# Antibody substitutions against a RelE/ParE family toxin

Target, a type II toxin-antitoxin system RelE/ParE family toxin from Eubacteriales: MTYKIKYLPLAVQDLNDIARYLSGFYPKTARRVLKEMREKITKLGDTPRMCEVYALDPTYRKLVADQYLVFYHVNENIKVVEIHRVLRGSWNLPQYLE

Starting antibody Fv: VH: QVQLQESGPGLVKPSETLSLTCTVSGGSISLTYYSWGWIRQPPGKGLEWIGSIQYRGSTDYNPSLKSRVTISVDTSKNQFSLKMNSMTAADTAVYYCARIGYGDPKNPDDLFSGYFDYWGQGTLVTVSS VL: QSALTQPPSVSGAPGQRVAISCTGSSANIGAGDGVHWYQQLPRTAPKLLIYGNNKRPSGVPDRFSGSQSGTSASLVITGLQPEDEADYFCQSADSSLRAYVFGTGTKVTVL

The predicted pose of the binder on its target:
């Protein structure tokens, strides 16, 4: 059974911000990072619980992708991996996960 | 259909601070895929990028100007602004605001370095005593 | 201050072909990240003419074309018209400076 991947609106916005930030001066890096991140997120459909829970808020699991962190929930009732945020690892993360 | 318009004083005294505002209409400054930039052109000369800002406040500045430039955004007014300190005669130029695009985020093979797809009409700033 | 090098001027008669070179380095054009071109008609703001080396925005005639190879780019105007008399600027990102850099500009004169 493969879970569906759903990107929530803030995660879509985060991805667009990353594309804009990287593409401005480093579009080849943007292309690589976004493709690799998409591949890792897609794998969550087959193994939705492979990543550790986020210690500061255990409702999230945390996927590492380059310098970015993908925060997601597993909705077991409807078999969906919900992508909530994609944030830089260097940020003060609690203020973005509200 | 997006339009940008610069506003601010046309005359600035040496050593004083230039303050310009760009008003965006026909579109939202909060569109997540665009950035917003300032470019200047001394009379009869070429173009120089000053800096840019994303709607959440992240900035990039030309290294040659960075020490005296601040760009800010006010999403509630659909505006972004330029402050440039310590103006001299060499800073006399037409100042443009512009929108920055990067290609199509839905197709990573069509991502490019930033380009200026819509420009304001420009405003001449003269630095004179 | 880094700039991309363009010839100061080129000219042609109506209907002719003109080409404008834009020369940079491995840190800008040579990175293959896209070269963009702007047309500036007299006393007006620049207008995006070509982006991503060879792509035309809606409304730009197909007699304008661009290409990039190595550390250089080229804008070609075929079927030159009197209204093409303008300044043309190339532009690229420069990864070593983390900046956008413009070419020195080329004035196209229609004879």
């Amino acid at each position: 059974m493969t879970y569906k991947i759903k990107y929530l609106p803030l995660a879509v916005q985060d991805l667009n911000d990353i594309a804009r930030y990287l593409s401005g001066f480093y579009p080849k890096t943007a292309r690589r990072v976004l493709k690799e991140m998409r591949e890792k997120i897609t794998k969550l459909g087959d193994t939705p619980r492979m990543c550790e829970v986020y210690a500061l808020d255990p409702t999230y699991r945390k996927l590492v992708a380059d310098q970015y962190l993908v925060f997601y929930h597993v909705n077991e009732n409807i078999k969906v991996v919900e992508i909530h945020r994609v944030l830089r690892g260097s940020w003060n993360l609690p203020q973005y996960l509200e | 259909q997006v339009q940008l318009q610069e506003s601010g004083p046309g005359l600035v005294k040496p050593s004083e601070t230039l303050s310009l505002t760009c008003t965006v209409s026909g579109g939202s400054i909060s569109l997540t895929y665009y950035s917003w930039g300032w470019i200047r052109q001394p009379p009869g000369k070429g173009l120089e990028w000053i800096g840019s800002i994303q709607y959440r406040g992240s900035t990039d500045y030309n290294p040659s100007l960075k020490s005296r430039v601040t760009i800010s955004v006010d999403t509630s007014k659909n505006q972004f602004s330029l402050k440039m300190n310590s103006m001299t005669a060499a800073d006399t130029a037409v100042y443009y605001c512009a929108r920055i695009g990067y290609g199509d985020p839905k197709n990573p093979d069509d991502l490019f370095s930033g380009y200026f797809d819509y420009w304001g009409q420009g405003t001449l700033v003269t630095v004179s005593s | 201050q880094s700039a991309l090098t363009q010839p100061p001027s080129v000219s042609g008669a109506p209907g002719q072909r003109v080409a404008i070179s834009c020369t940079g380095s491995s840190a800008n054009i040579g990175a293959g990240d896209g070269v963009h071109w702007y047309q500036q008609l007299p006393r007006t703001a620049p207008k995006l003419l070509i982006y991503g080396n060879n792509k035309r925005p809606s409304g730009v005639p197909d007699r304008f074309s661009g290409s990039q190879s190595g550390t250089s780019a080229s804008l070609v105007i075929t079927g030159l018209q009197p209204e093409d008399e303008a300044d043309y600027f190339c532009q690229s990102a420069d990864s070593s400076l983390r900046a956008y850099v413009f070419g020195t500009g080329t004035k196209v004169t229609v004879l």

The site comprised two helical stretches of the target, Q13 to S23 and P27 to L34, joined by a loop of G24, F25 and Y26. All structures and outcomes here were computed, and none was measured experimentally. Antibody residues are marked HC (heavy chain) or LC (light chain) and numbered sequentially along each chain. Each variant was built on the template, meaning the best design so far.

## Across the CDR loops

After LC S95G, the predicted affinity was on a par with that of the starting design, which remained the template. The substitution removed a small hydroxyl side chain from CDR-L3. Neither antibody could be placed reliably on the target, so there were no contacts to compare.

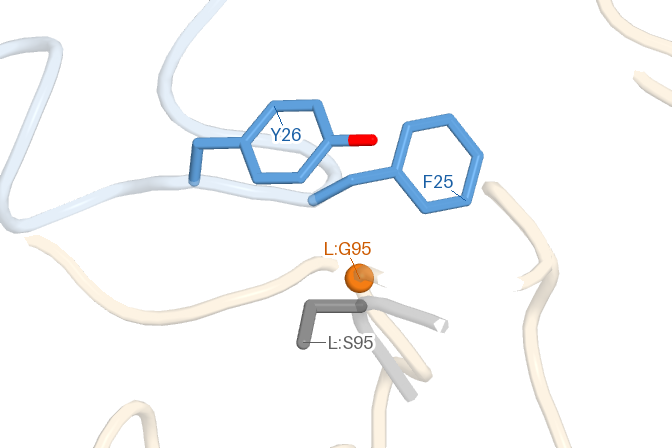
LC S95G is shown with the old side chain in gray, the new residue in orange, and target F25 and Y26 in blue. In every panel, a dashed line is a polar contact in that particular model; the text follows the consensus of the predictions, so the two can differ.

Next came HC Q54Y, HC L111F and LC Y100R. Together they made little difference to predicted binding and were not kept. Aromatic rings entered CDR-H2 and CDR-H3 while CDR-L3 traded one for a positive charge, but the binding pose stayed uncertain.

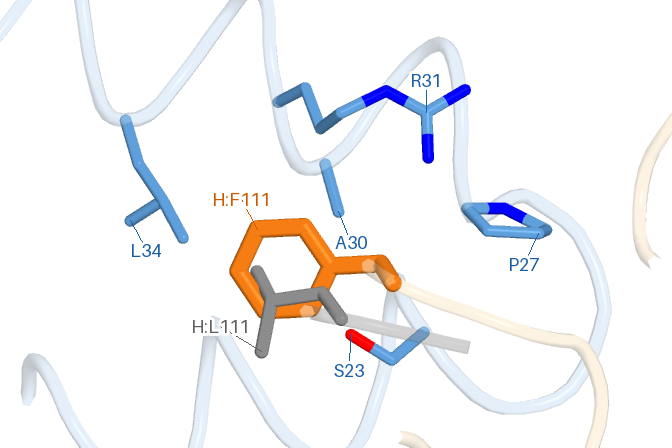
HC L111F is shown with target S23, P27, A30, R31 and L34.

The HC Y34F, HC D109N and HC L111K variant showed poorer predicted binding and was dropped. It removed a hydroxyl from CDR-H1 and made CDR-H3 more positive. Without a dependable pose, the loss could not be traced to any contact.

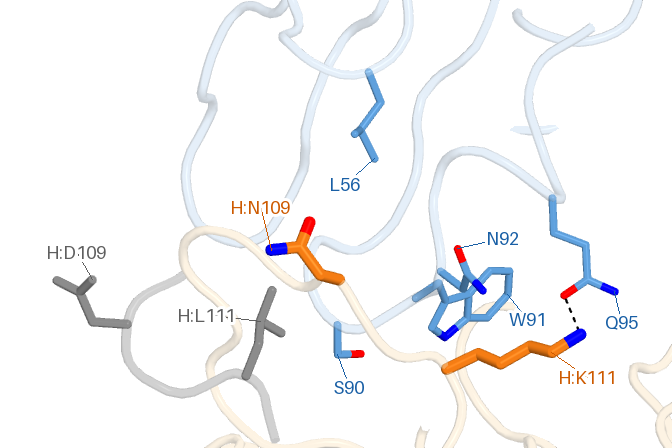
HC L111K and HC D109N are shown near target L56, S90, W91, N92 and Q95, with the old binder laid onto the new pose.

Judged against the template, the HC F112V variant's modelled hold on the target was far firmer, and it became the new template. The antibody now had a defined pose, although the CDR-H3 valine only grazed target S23 and P27. Such slight contact suggested that the benefit came from removing the phenyl ring, whose bulk may have kept the loop from settling against the target.

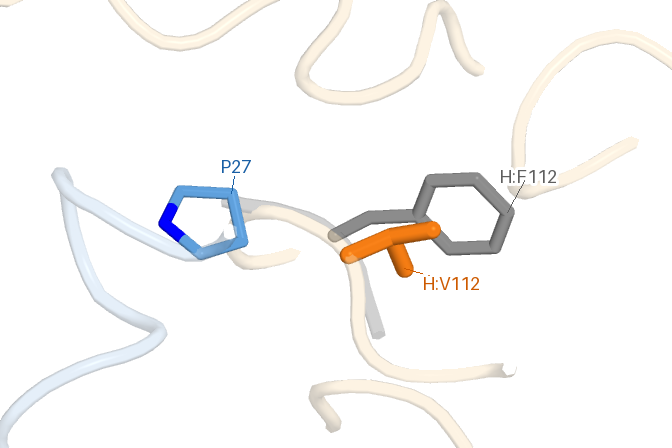
HC F112V is shown beside target P27.

## CDR-H1, CDR-H2 and their surroundings

With HC Y33N, predicted binding came out weaker than for the template, so the tyrosine stayed. Its ring had rested against target N16 and A19, whereas asparagine only brushed target N16 and R20. New packing appeared elsewhere, with HC W49 on target F25, HC Y55 on target R20 and HC P105 on target A19, but apparently did not make up for the ring's broad contact with the helix.

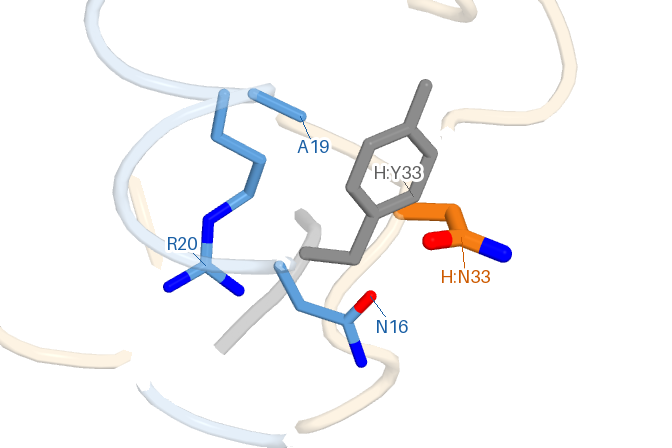
HC Y33N is shown with target N16, A19 and R20.

The calculation placed HC D60S far below the template, and it was discarded. The CDR-H2 aspartate had packed against target F25, which the shorter serine hardly reached. LC R98 also lost its packing on that ring. One possible reading was that the carboxylate helped position the arginine, so that both chains could close around target F25.

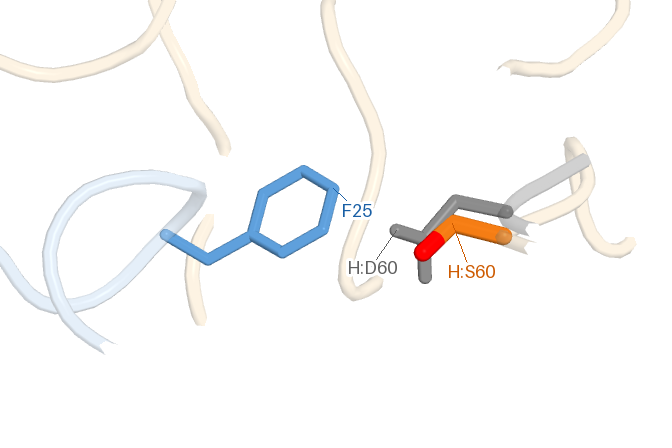
HC D60S is shown beside target F25.

After HC T32R, HC S113N and LC Y100E, the predicted affinity fell, and the template was retained. Where threonine had made only light contacts, HC R32 formed salt bridges with target D14 and D17 and a backbone hydrogen bond to target R20, but it also approached the like charge of target R85. HC N113 lay against target P27, as serine had. LC E100 gave up the tyrosine's hydrogen bond to the target G24 backbone and its packing on target F25. Either that loss or the repulsion could have outweighed the salt bridges.

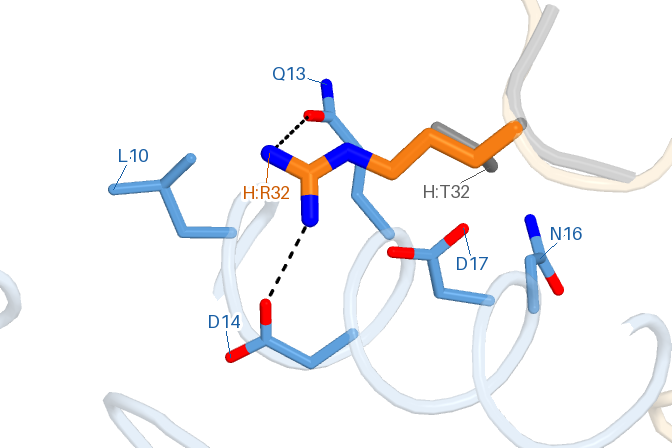
HC T32R is shown with target L10, Q13, D14, N16 and D17.

Next was HC Q54Y on its own. It helped predicted binding and was carried forward. Glutamine had packed only against target R20, while tyrosine covered both target D17 and R20 and hydrogen-bonded to the aspartate. A flat ring probably suited these side chains, which lie one helical turn apart. The same substitution had brought no gain earlier, in a combination that lacked a settled pose.

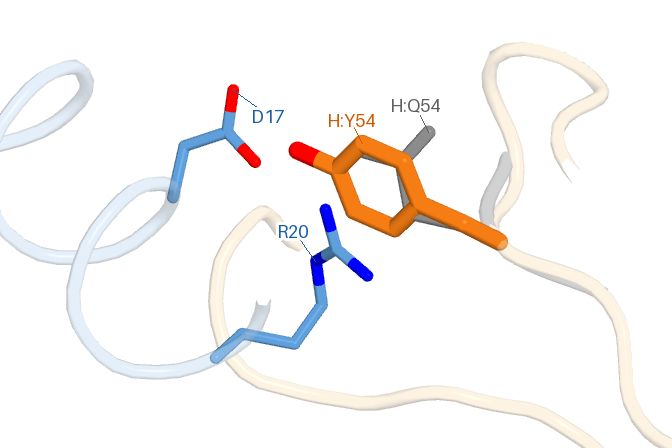
HC Q54Y is shown with target D17 and R20.

The HC S58L variant showed poorer modelled binding and was set aside. Serine at this CDR-H2 position had made no consistent contact, and leucine reached target Y21. Meanwhile, HC K106 in CDR-H3 lost its backbone hydrogen bond to target R38. The contacts did not make clear why this exchange was unfavorable.

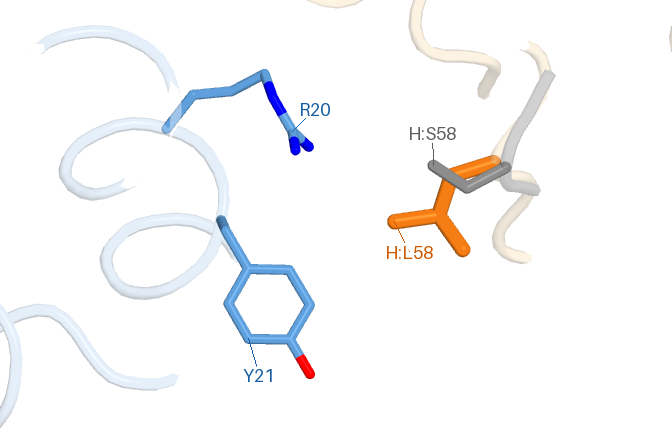
HC S58L is shown with target R20 and Y21.

## CDR-H3 and the residues facing target R20

Judged against the template, the variant with HC Y102S, HC P108E and HC V112L had a looser predicted hold and was not adopted. HC Y102 had spanned target R20, S23 and G24; serine hydrogen-bonded to the first two but covered less surface. HC E108 exchanged proline's packing on target L34, K35 and R38 for contacts with target R31 and a salt bridge to target R38. HC L112 was as peripheral as valine. HC P105 and HC L111 also lost packing, so the new polar bonds may have been poor compensation for a less snug CDR-H3.

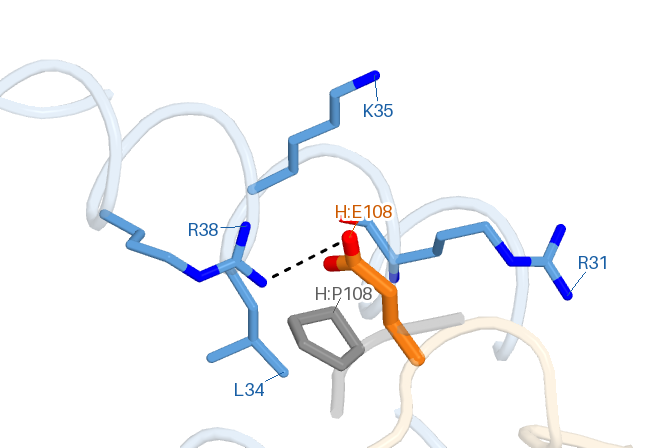
HC P108E is shown with target R31, L34, K35 and R38.

With HC Y102W, HC P108S and HC L111W, computed binding came out weaker, and the template stood. Despite its size, HC W102 packed only on target S23, and HC S108 met target R31 in place of proline's partners. HC W111 lay across target A30, R31 and L34 but lost leucine's contact with target A19 and backbone hydrogen bond to target R31. The salt bridge from HC D109 to target K35 also disappeared. Adding large indoles while removing a rigid proline plausibly reshaped the loop, though no single substitution could be blamed.

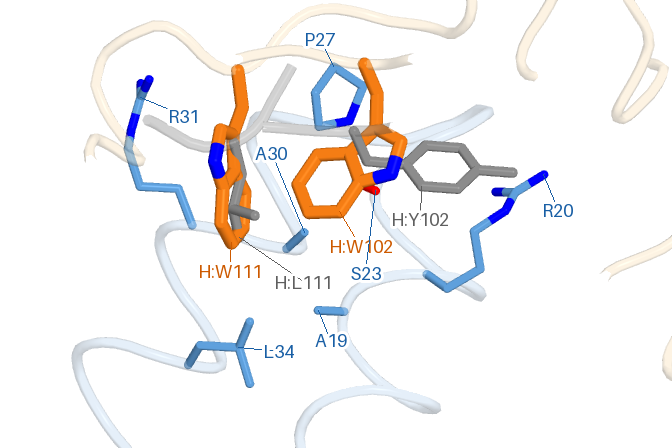
HC L111W and HC Y102W are shown with target A19, R20, S23, P27, A30, R31 and L34.

The prediction placed HC Y34F level with the template, which was left unchanged. Both rings only skimmed target R20, suggesting that the hydroxyl at this CDR-H1 position contributed little.

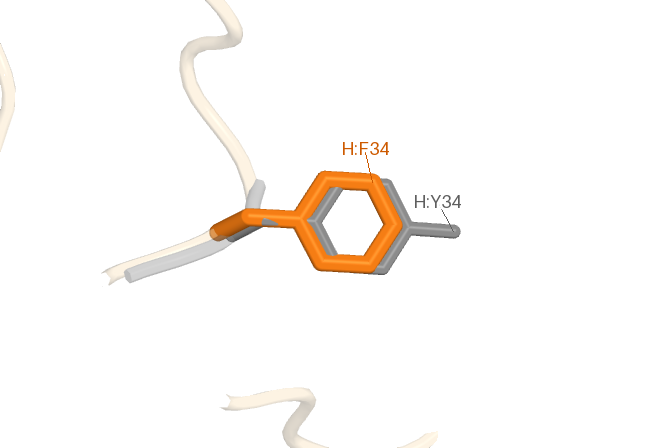
HC Y34F is shown with no target residue close enough to be drawn.

After HC Y54F, the predicted affinity roughly matched the template's, and tyrosine was retained. Phenylalanine kept the packing on target D17 and R20 but could not hydrogen-bond to the aspartate. This pointed to the ring, more than the hydroxyl, as the source of the earlier gain over glutamine.

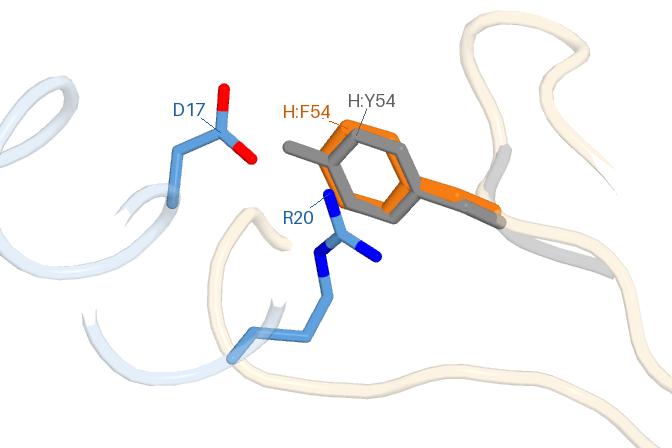
HC Y54F is shown with target D17 and R20.

The next variant combined HC S35E, HC P105D and LC G32V. It hurt predicted binding severely and was discarded. HC E35 packed on target R20 and LC V32 on target P27, where the original residues had made only glancing contacts with the target. However, HC D105 lost proline's contact with target N16, HC P108 left target K35 and R38, and HC K106 lost its bond to target R38. A displaced CDR-H3 seemed a likely cause, but the three substitutions were not tested separately.

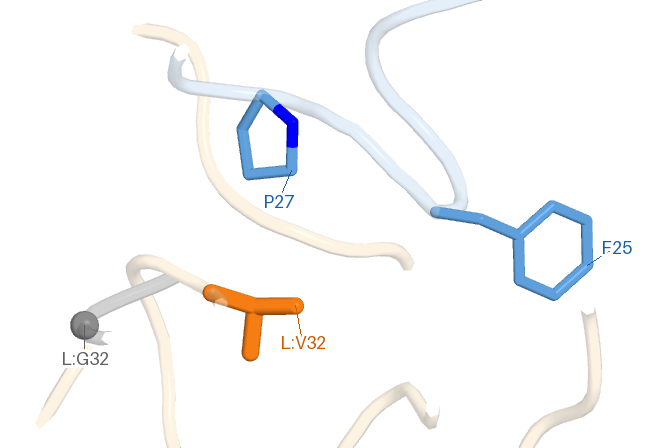
LC G32V is shown near target F25 and P27, with the old binder laid onto the new pose.

## The target's F25 loop and its flanking helices

The HC D60W variant showed poorer predicted binding, so aspartate stayed. Tryptophan still packed on target F25, but LC R98 again lost its contact there. The salt bridge from HC R56 to target D17 went too, as did the backbone hydrogen bond between HC G114 and target G24. Since both a smaller and a larger residue fared worse, aspartate appeared to matter for organizing its neighbors.

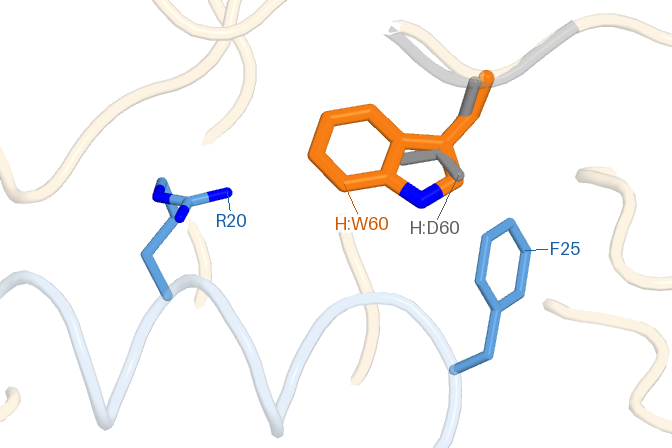
HC D60W is shown with target R20 and F25.

Judged against the template, the HC S113I variant's computed hold was far looser, and it was dropped. Isoleucine added target F25 to serine's contact with target P27, and HC S35 gained a hydrogen bond to target R20. Yet HC Y102, HC K106 and HC L111 lost contacts with target S23, R38 and A19, respectively. The branched side chain may have wedged the rest of CDR-H3 out of position.

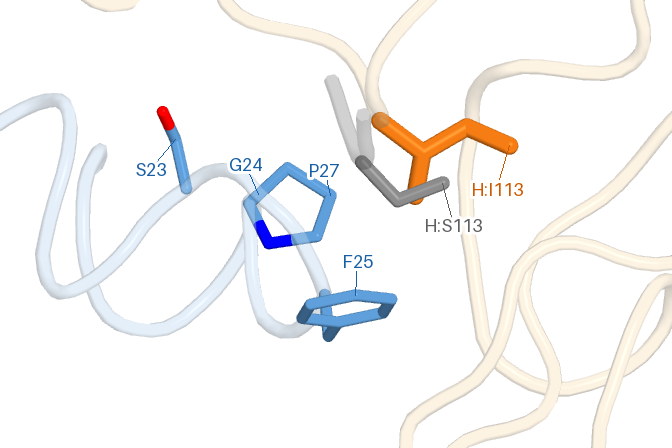
HC S113I is shown with target S23, G24, F25 and P27.

With HC S113F, predicted binding came out far weaker than for the template, which kept its serine. That residue had fitted against target P27, whereas phenylalanine left the antibody without any reliable pose. This supported the inference that the position had little room to spare.

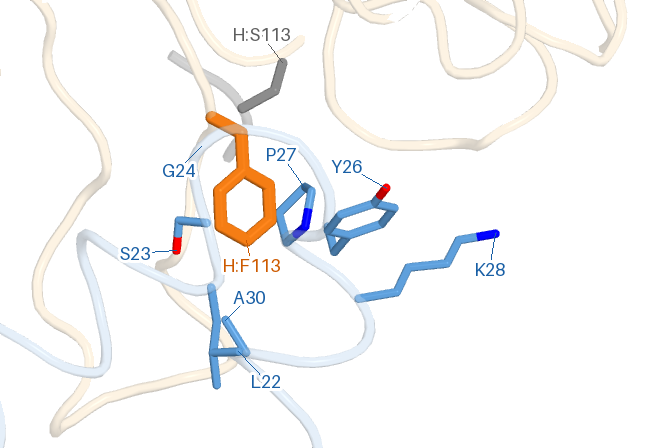
HC S113F is shown near target L22, S23, G24, Y26, P27, K28 and A30, with the variant laid onto the earlier design's pose.

The calculation placed the combination of HC S58L, HC D109G and HC L111F above the template, and all three were kept. HC L58 packed on target R20 and Y21, while HC G109 gave up the salt bridge to target K35. HC F111 lost leucine's contact with target A19 and its backbone hydrogen bond, but spread across target S23, P27, A30, R31 and L34. Elsewhere, HC T32 and HC R56 gained hydrogen bonds to target R20 and Q13, while HC Y54 and HC K106 lost theirs to target D17 and R38.

Glycine's flexibility may have helped the phenyl ring lie along the helix. Still, the gain belonged to the set: HC S58L alone had fared worse, and HC L111F had appeared only in an early, neutral combination.

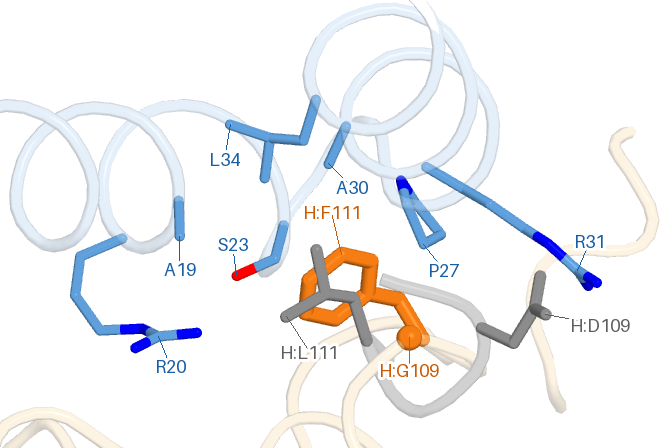
HC L111F and HC D109G are shown with target A19, R20, S23, P27, A30, R31 and L34.

## The whole interface

The best design overall carried HC Q54Y, HC S58L, HC D109G, HC L111F and HC F112V, with the light chain unchanged. It was predicted to bind far better than the start, through a confidently modelled interface.

Final design: VH: QVQLQESGPGLVKPSETLSLTCTVSGGSISLTYYSWGWIRQPPGKGLEWIGSIYYRGLTDYNPSLKSRVTISVDTSKNQFSLKMNSMTAADTAVYYCARIGYGDPKNPGDFVSGYFDYWGQGTLVTVSS VL: QSALTQPPSVSGAPGQRVAISCTGSSANIGAGDGVHWYQQLPRTAPKLLIYGNNKRPSGVPDRFSGSQSGTSASLVITGLQPEDEADYFCQSADSSLRAYVFGTGTKVTVL

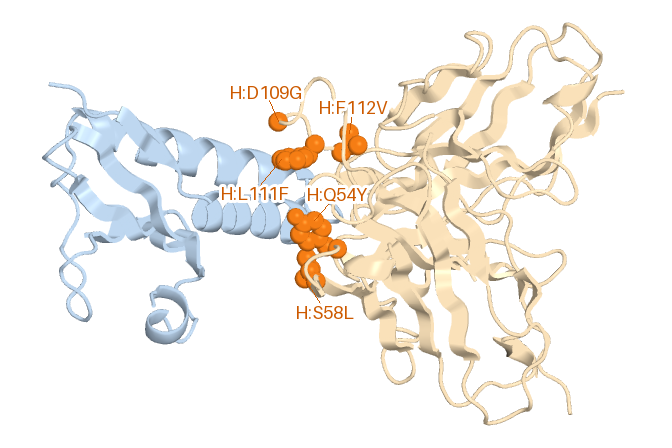
The whole final complex is shown with the target in pale blue, the binder in pale orange, and the side chains that differ from the start as orange spheres.

The predictions favored a binder that enclosed target F25 with both chains, using HC W49, HC D60, LC A93, LC R98 and LC Y100, while HC G114 bonded backbone to backbone with target G24. Aspartate was preferred at HC 60 over both serine and tryptophan. Beside target P27, compact side chains fared best: valine at HC 112 and serine at HC 113.

On the helix bearing target D17 and R20, the predictions favored an aromatic ring at HC 54, with or without a hydroxyl. It was accompanied by packing from HC Y102 and a salt bridge from HC R56 to target D17. On the other helix, HC D110 paired with target R31 and phenylalanine at HC 111 provided broad coverage, favored as a set with glycine at HC 109 and leucine at HC 58.

The predictions argued against bulk at HC 113, phenylalanine at HC 112 and loss of the ring at HC 33. Combinations that replaced HC Y102, HC P105 or HC P108 also fared worse, although those effects were not isolated. An added salt bridge or hydrophobic contact was often not enough to improve predicted binding when existing contacts around target F25 or along CDR-H3 were lost.